The target was a Dabb family protein from Larkinella.

Target sequence: MFVHTVYFWLNNPGSDDDRQALRAGLETLKGITHFEALYIGKPADTRRPVIDHSYDWSLTYVFRDQAAHDAYQEDPIHLKFVETCARYWSKVQVYDAVE

Starting antibody Fv, numbered sequentially along each chain: VH: EVQLVQSGAEVKKPGSSVKVSCKASGGSFRAYAISWVRQAPGQGLEWMGVITLFNGDTDYAQKFQGRVTITADESTSTAYMELSSLRSEDTAVYYCARDQIFFYDFYFQYWGQGTLVTVSS VL: NFMLTQPHSVSESPGKTVTISCTRSSGDIASSGVQWYQQRPGSAPTTVIYRDSKRASGVPDRFSGSIDSSSNSASLTISGLKTEDEADYYCQSDDSRTNTVVFGGGTKLTVL

Predicted starting complex, target first:
Amino acid sequence: MFVHTVYFWLNNPGSDDDRQALRAGLETLKGITHFEALYIGKPADTRRPVIDHSYDWSLTYVFRDQAAHDAYQEDPIHLKFVETCARYWSKVQVYDAVE
Amino acid sequence: EVQLVQSGAEVKKPGSSVKVSCKASGGSFRAYAISWVRQAPGQGLEWMGVITLFNGDTDYAQKFQGRVTITADESTSTAYMELSSLRSEDTAVYYCARDQIFFYDFYFQYWGQGTLVTVSS
Amino acid sequence: NFMLTQPHSVSESPGKTVTISCTRSSGDIASSGVQWYQQRPGSAPTTVIYRDSKRASGVPDRFSGSIDSSSNSASLTISGLKTEDEADYYCQSDDSRTNTVVFGGGTKLTVL
């Protein structure tokens, strides 16, 4: 399995419109069918120093293999997501993991 | 259509600096990264560094560390490369090239036309 | 960083097949994707192959790329050579540990 996890920080964290626009963009990624699992989330209400709850949205994909991940990256839906939504984030952090 | 248009040729003296611009059009500027690649006369391609456009983070080739500065201005969709302490061996064509930041490989799909910088006394 | 070594020049007749090698000096060739660029005299490079074997848009299927882990190398193969294929060819990969890019030294293809 190839696990692709991305955390997004908004440019304007006080803007509910921007928050919802980025979420709507993330929802469009569900049209890419090369994944085993997909989760879109926000910080849980957990409060320990080790817990980073400073991000606004999380995206987690589970792909069968690296080739499925590569197909996701090149999918027109993903390219359009990047083009239309890059305006909303100030930071993006990616973690890619394999067993 | 994606285009990268660079500033014109320059003639510089040893010890001076040069700043080359690269104006990007087509697509969302901050979605990408811009690399700078140079080519001395009759020589191969040499990567100099990259800027990630949404946050301004840079990485430089060790050879140029301390002499090169890559910057960007989102309001004008323009990246810049400044090379200081010029020597005759810095005479080259300087290219900007764009890649996608979500690809884990550097893939330079679009290139500027090149800017000739001549360093002579 | 590692080096990518290419032959300085290769030549072949129109209609024939040529292969340009790209050998990585340290680390595994398969650890990062290999790109291939064509550069005609006086022009900027253009992409021919990306991620080892994928053709860039508009590139004819007579261009192909491959990886050979046993020799730690990549190859660009051009079949059905045309005079328009005469150019310099560069392989390129990256060092993910340092987030830096490495080009091969370039290969001059002459079509005789």

Nothing was tested at the bench, so all structures and effects on binding are a model's predictions.

## Candidate 1: heavy R30L + Y32F

Heavy R30L + Y32F sharply decreased predicted affinity relative to the starting design, which remained the parent. Heavy Arg30 had hydrogen-bonded to the target backbone at Ala86 and Trp89, and heavy Tyr32 to target Glu83. Neither new side chain could make such bonds, a plausible reason why no reliable complex emerged.

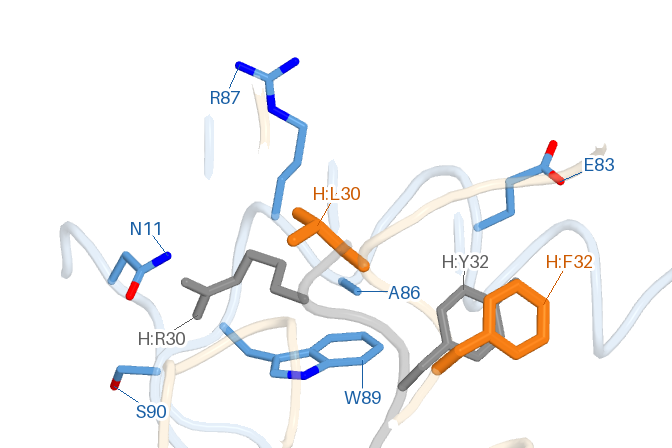
Heavy R30L + Y32F, with old side chains in gray, new ones in orange, and target residues including Glu83, Ala86 and Trp89 in blue. Throughout, dashed lines are the polar contacts of just the one model drawn; only those that persist from model to model count as bonds in the text.

## Candidate 2: heavy F54L + Y104F

With heavy F54L + Y104F, predicted affinity again decreased steeply. Heavy Phe54 had rested against target Trp89, Ser90 and Lys91, while heavy Tyr104 had hydrogen-bonded to target Gln66 and Asp70. The pair removed a ring at one site and a hydroxyl at the other, and the binding mode became uncertain.

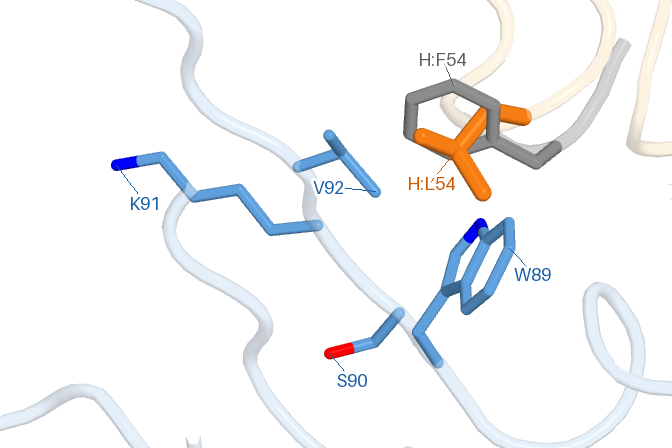
Heavy F54L beside target Trp89, Ser90, Lys91 and Val92.

## Candidate 3: heavy Y104N

Heavy Y104N increased predicted affinity and gave a new parent. Asparagine gave up the ring's packing against target His69 and Asp70, kept a hydrogen bond to Asp70, and bonded to target Gln73 instead of Gln66. Light Arg51 gained hydrogen bonds to target Gln73 and the Asp70 backbone, and heavy Phe103 reached target Leu79. Removing the ring may have let these neighbors settle closer.

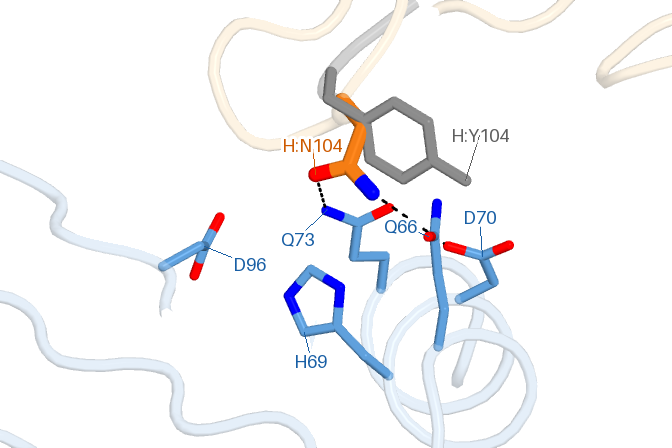
Heavy Y104N among target Gln66, His69, Asp70 and Gln73.

## Candidate 4: heavy F103Q + light R51Q

Heavy F103Q + light R51Q brought a large decrease in predicted affinity. Heavy Phe103 had lain against target Gln73 and Leu79, and light Arg51 had supplemented its hydrogen bonds with a salt bridge to target Glu74. Glutamine offered neither an aromatic face nor a charge, and the Fv could not be placed reliably.

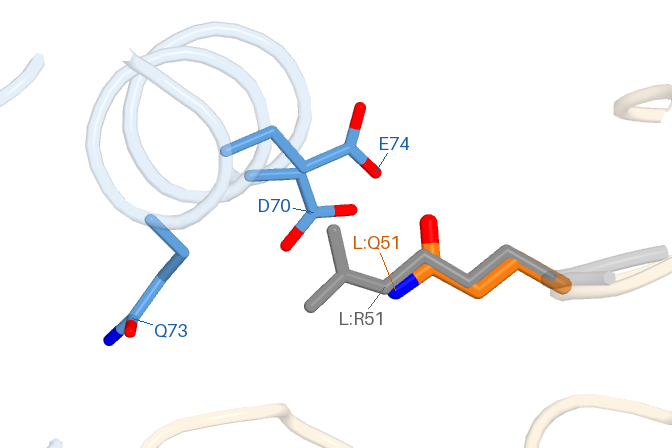
Light R51Q near target Asp70, Gln73 and Glu74.

## Candidate 5: heavy L53G

Heavy L53G left predicted affinity essentially unchanged and was not kept. Neither leucine nor glycine at this CDR-H2 position touched the target consistently.

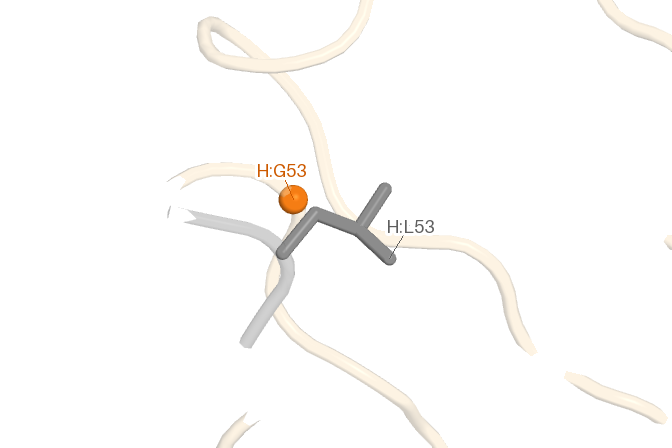
Heavy L53G, with no target residue close enough to draw.

## Candidate 6: heavy Q100F + light Y50R

Predicted affinity decreased with heavy Q100F + light Y50R. Heavy Gln100 had only grazed target Leu79, whereas phenylalanine met His78, Leu79 and Val82. Light Arg50 replaced a hydrogen bond to target Glu74 with a salt bridge, and light Arg51 gained a bridge to target Asp70.

However, hydrogen bonds disappeared between heavy Arg30 and target Ala86, heavy Asn104 and target Gln73, and light Arg51 and the target Asp70 backbone. The added contacts perhaps came at the expense of the surrounding fit.

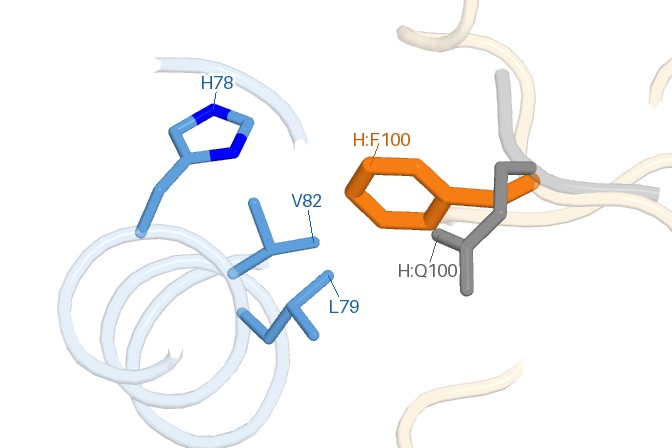
Heavy Q100F beside target His78, Leu79 and Val82.

## Candidate 7: heavy F54H

Heavy F54H greatly decreased predicted affinity. The parent's phenylalanine had covered the target from Trp89 through Val92, while histidine yielded no trustworthy arrangement. A smaller, more polar ring was apparently a poor substitute on that surface.

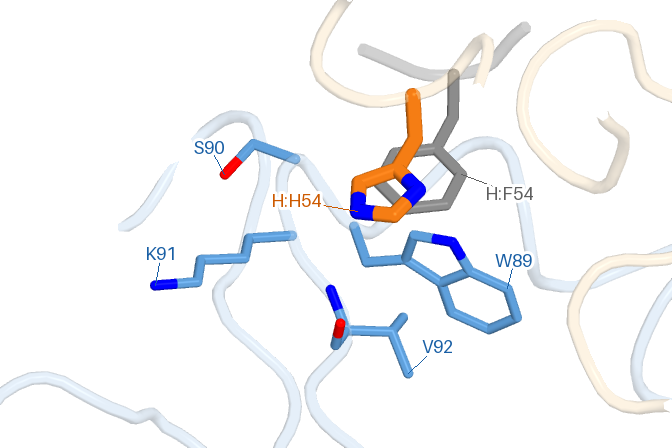
Heavy F54H near target Trp89 through Val92.

## Candidate 8: heavy F54M

Heavy F54M also decreased predicted affinity, though less severely. Its contacts could not be assigned with confidence. Methionine is hydrophobic and flexible, so it may have partly imitated the phenyl ring without supplying a flat face.

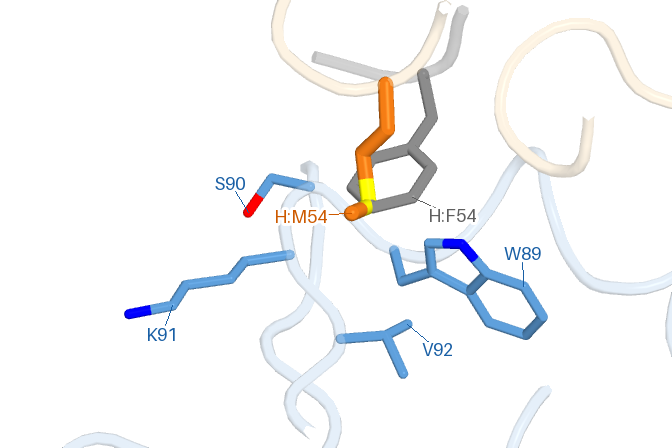
Heavy F54M alongside target Trp89 through Val92.

## Candidate 9: heavy R30D + F102I

A steep decrease in predicted affinity followed heavy R30D + F102I. Heavy Phe102 had nestled among target Val82, Trp89, Val92 and Val94, a hydrophobic patch that isoleucine would probably fill less well. Aspartate could not donate the arginine's hydrogen bonds to the target backbone. With no dependable complex to inspect, either change could have been responsible.

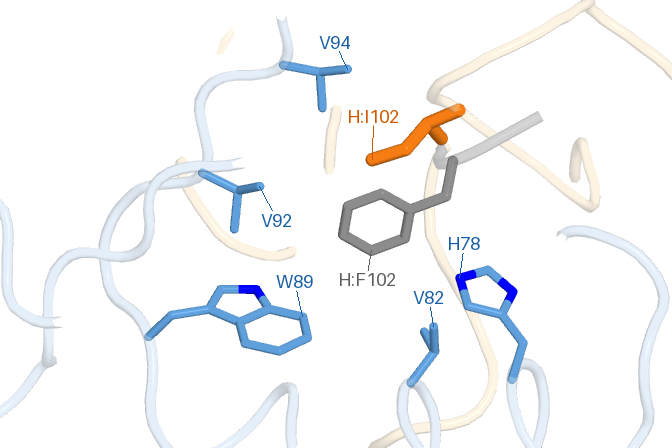
Heavy F102I laid onto the parent's pose, among target Val82, Trp89, Val92 and Val94.

## Candidate 10: heavy S28R + light Y50S

Heavy S28R + light Y50S decreased predicted affinity by a wide margin. Heavy Ser28 had sat against target Glu83, bonding through its own backbone, and light Tyr50 had both leaned on and hydrogen-bonded to target Glu74. Arginine may have crowded the first site, or serine fallen short of the second, but the new geometry was too uncertain to tell.

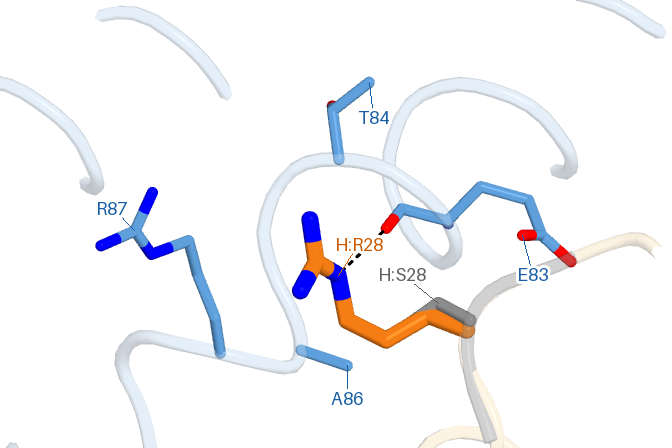
Heavy S28R near target Glu83, Ala86 and Arg87.

## Candidate 11: heavy F103P

With heavy F103P, predicted affinity decreased drastically. Proline removed the ring that had met target Gln73 and Leu79, and no convincing complex remained. It also restricts the backbone, so distortion of CDR-H3 may have compounded the lost packing.

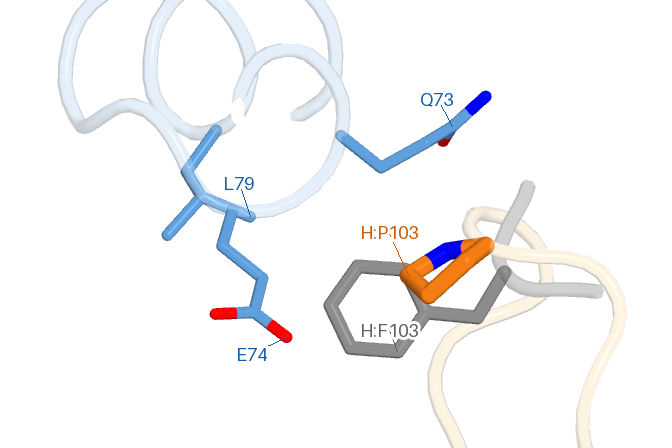
Heavy F103P beside target Gln73, Glu74 and Leu79.

## Candidate 12: heavy F54V + N55D

Heavy F54V + N55D produced another large decrease in predicted affinity. Valine was probably too short to span target Trp89 through Val92, while aspartate put a charge where heavy Asn55 had merely brushed target Ser90. The new contacts were unresolved, though the earlier single changes made loss of the ring the likelier cause.

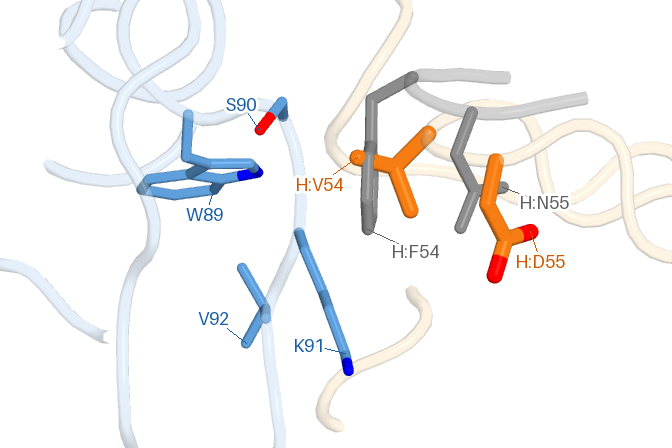
Heavy F54V + N55D near target Trp89 through Val92.

## Candidate 13: heavy S28N + N104R

Predicted affinity increased with heavy S28N + N104R, and both changes passed into the parent. Heavy Asn28 retained serine's contacts with target Glu83 and added a hydrogen bond to that residue's backbone. Heavy Arg104 exchanged asparagine's hydrogen bonds for a salt bridge to target Asp70 and packing against target Gln66.

Light Arg51 also formed a salt bridge with target Asp70, losing its hydrogen bonds to that residue's backbone and to target Gln73, and light Tyr50 lost its packing against target Glu74. Positive charge plausibly suited this acidic helix, but neither change was tried alone.

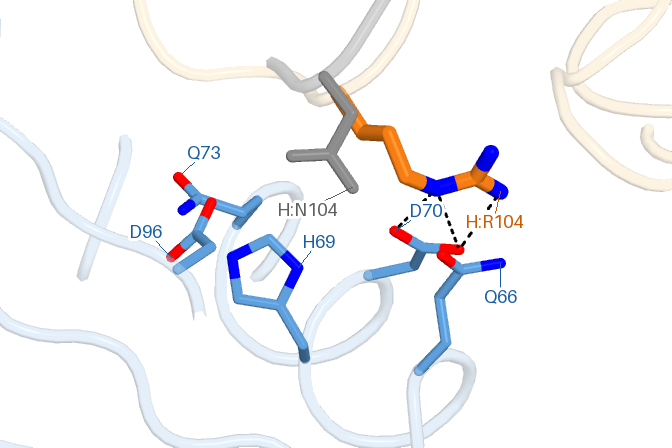
Heavy N104R among target Gln66, His69, Asp70 and Gln73.

## Candidate 14: heavy R30S + F102Q

Against the new parent, heavy R30S + F102Q sharply decreased predicted affinity. Serine lacked arginine's reach toward the target backbone at Ala86 and Trp89, and glutamine offered a polar amide to the hydrophobic patch around target Val82 and Val92. Either could explain why the Fv found no well-defined position.

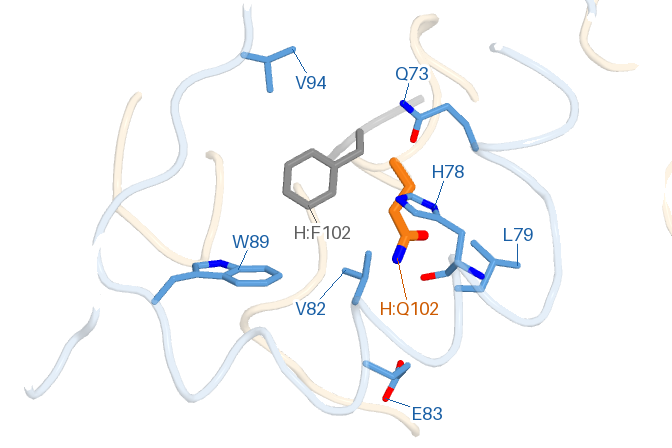
Heavy F102Q laid onto the parent's pose, near target Val82, Trp89 and Val94.

## Candidate 15: heavy R30Y + R104F

For heavy R30Y + R104F, the decrease in predicted affinity was again large. The pair removed the guanidinium groups that had engaged the target backbone and target Asp70, and the resulting complex was poorly determined. Aromatic bulk seemed unable to replace that polar chemistry at one or both sites.

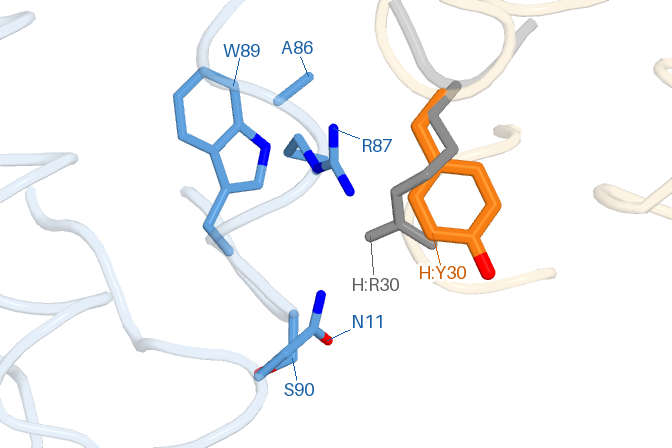
Heavy R30Y near target Ala86, Arg87 and Trp89.

## Candidate 16: heavy F54L

Heavy F54L, now alone, greatly decreased predicted affinity. Leucine still touched target Trp89, Lys91 and Val92 but missed Ser90. Although heavy Asn28 gained contact with target Ala86, heavy Arg30 lost its hydrogen bond there, heavy Ala31 left target Val82, and heavy Phe102 left target Val94. The phenyl ring therefore seemed to help seat the neighboring loops.

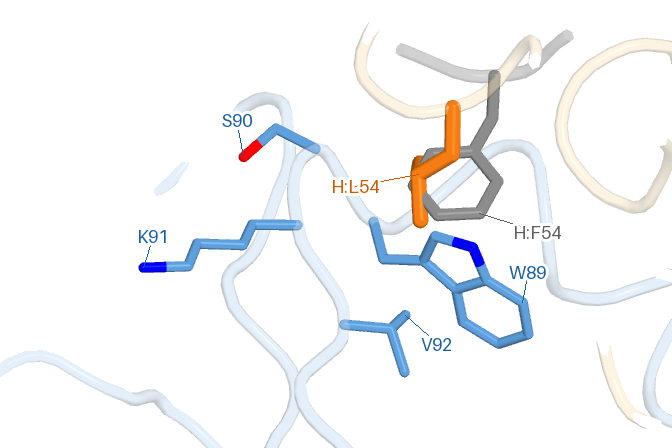
Heavy F54L against target Trp89 through Val92.

## Candidate 17: heavy L53G + Y107I

Heavy L53G + Y107I increased predicted affinity, and the pair was kept. Neither position made lasting contact with the target before or after, so the contacts did not explain the gain. Heavy L53G had been neutral in an earlier parent, suggesting an indirect effect of heavy Y107I or of the combination.

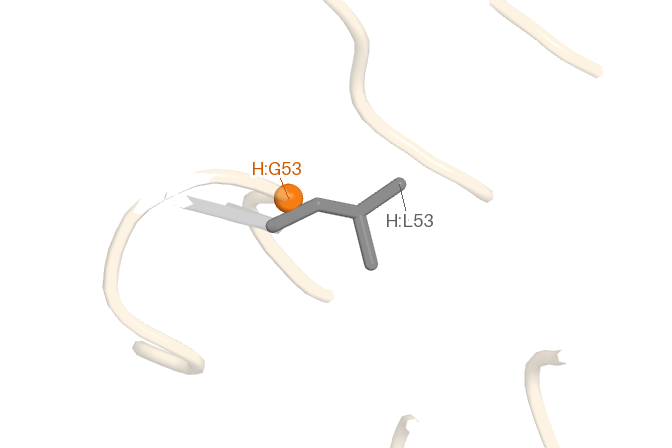
Heavy L53G, with no target residue within drawing distance.

## The final design

Candidate 17 ranked best overall, carrying heavy S28N + L53G + Y104R + Y107I. Its predicted affinity was far above that of the start, and its interface was modelled with moderate confidence.

Final sequence: VH: EVQLVQSGAEVKKPGSSVKVSCKASGGNFRAYAISWVRQAPGQGLEWMGVITGFNGDTDYAQKFQGRVTITADESTSTAYMELSSLRSEDTAVYYCARDQIFFRDFIFQYWGQGTLVTVSS VL: NFMLTQPHSVSESPGKTVTISCTRSSGDIASSGVQWYQQRPGSAPTTVIYRDSKRASGVPDRFSGSIDSSSNSASLTISGLKTEDEADYYCQSDDSRTNTVVFGGGTKLTVL

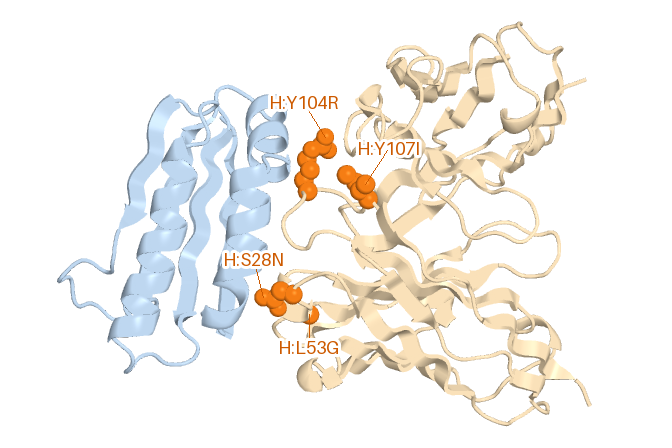
The whole final complex, with the target pale blue, the binder pale orange, and side chains differing from the start as orange spheres.

The predictions favored a core of phenylalanines: heavy Phe54 over target Trp89 through Val92, heavy Phe102 against target Trp89 and the nearby valines, and heavy Phe103 by target Gln73 and Leu79. The evidence was firmest at heavy 54, where histidine, methionine and leucine each fell short, whereas heavy 102 was changed only in pairs.

Around that core, they favored polar partners: heavy Arg104 and light Arg51 for target Asp70; light Tyr50, Arg51 and Lys54 for target Glu74; heavy Asn28 and Tyr32 for target Glu83; and heavy Arg30 for the target backbone at Ala86 and Trp89. These preferences rested mainly on paired changes and modelled contacts. The predictions argued against shrinking the core rings or making them polar, stripping the surrounding donors and positive charges, and adding contacts that disturbed the rest of the fit.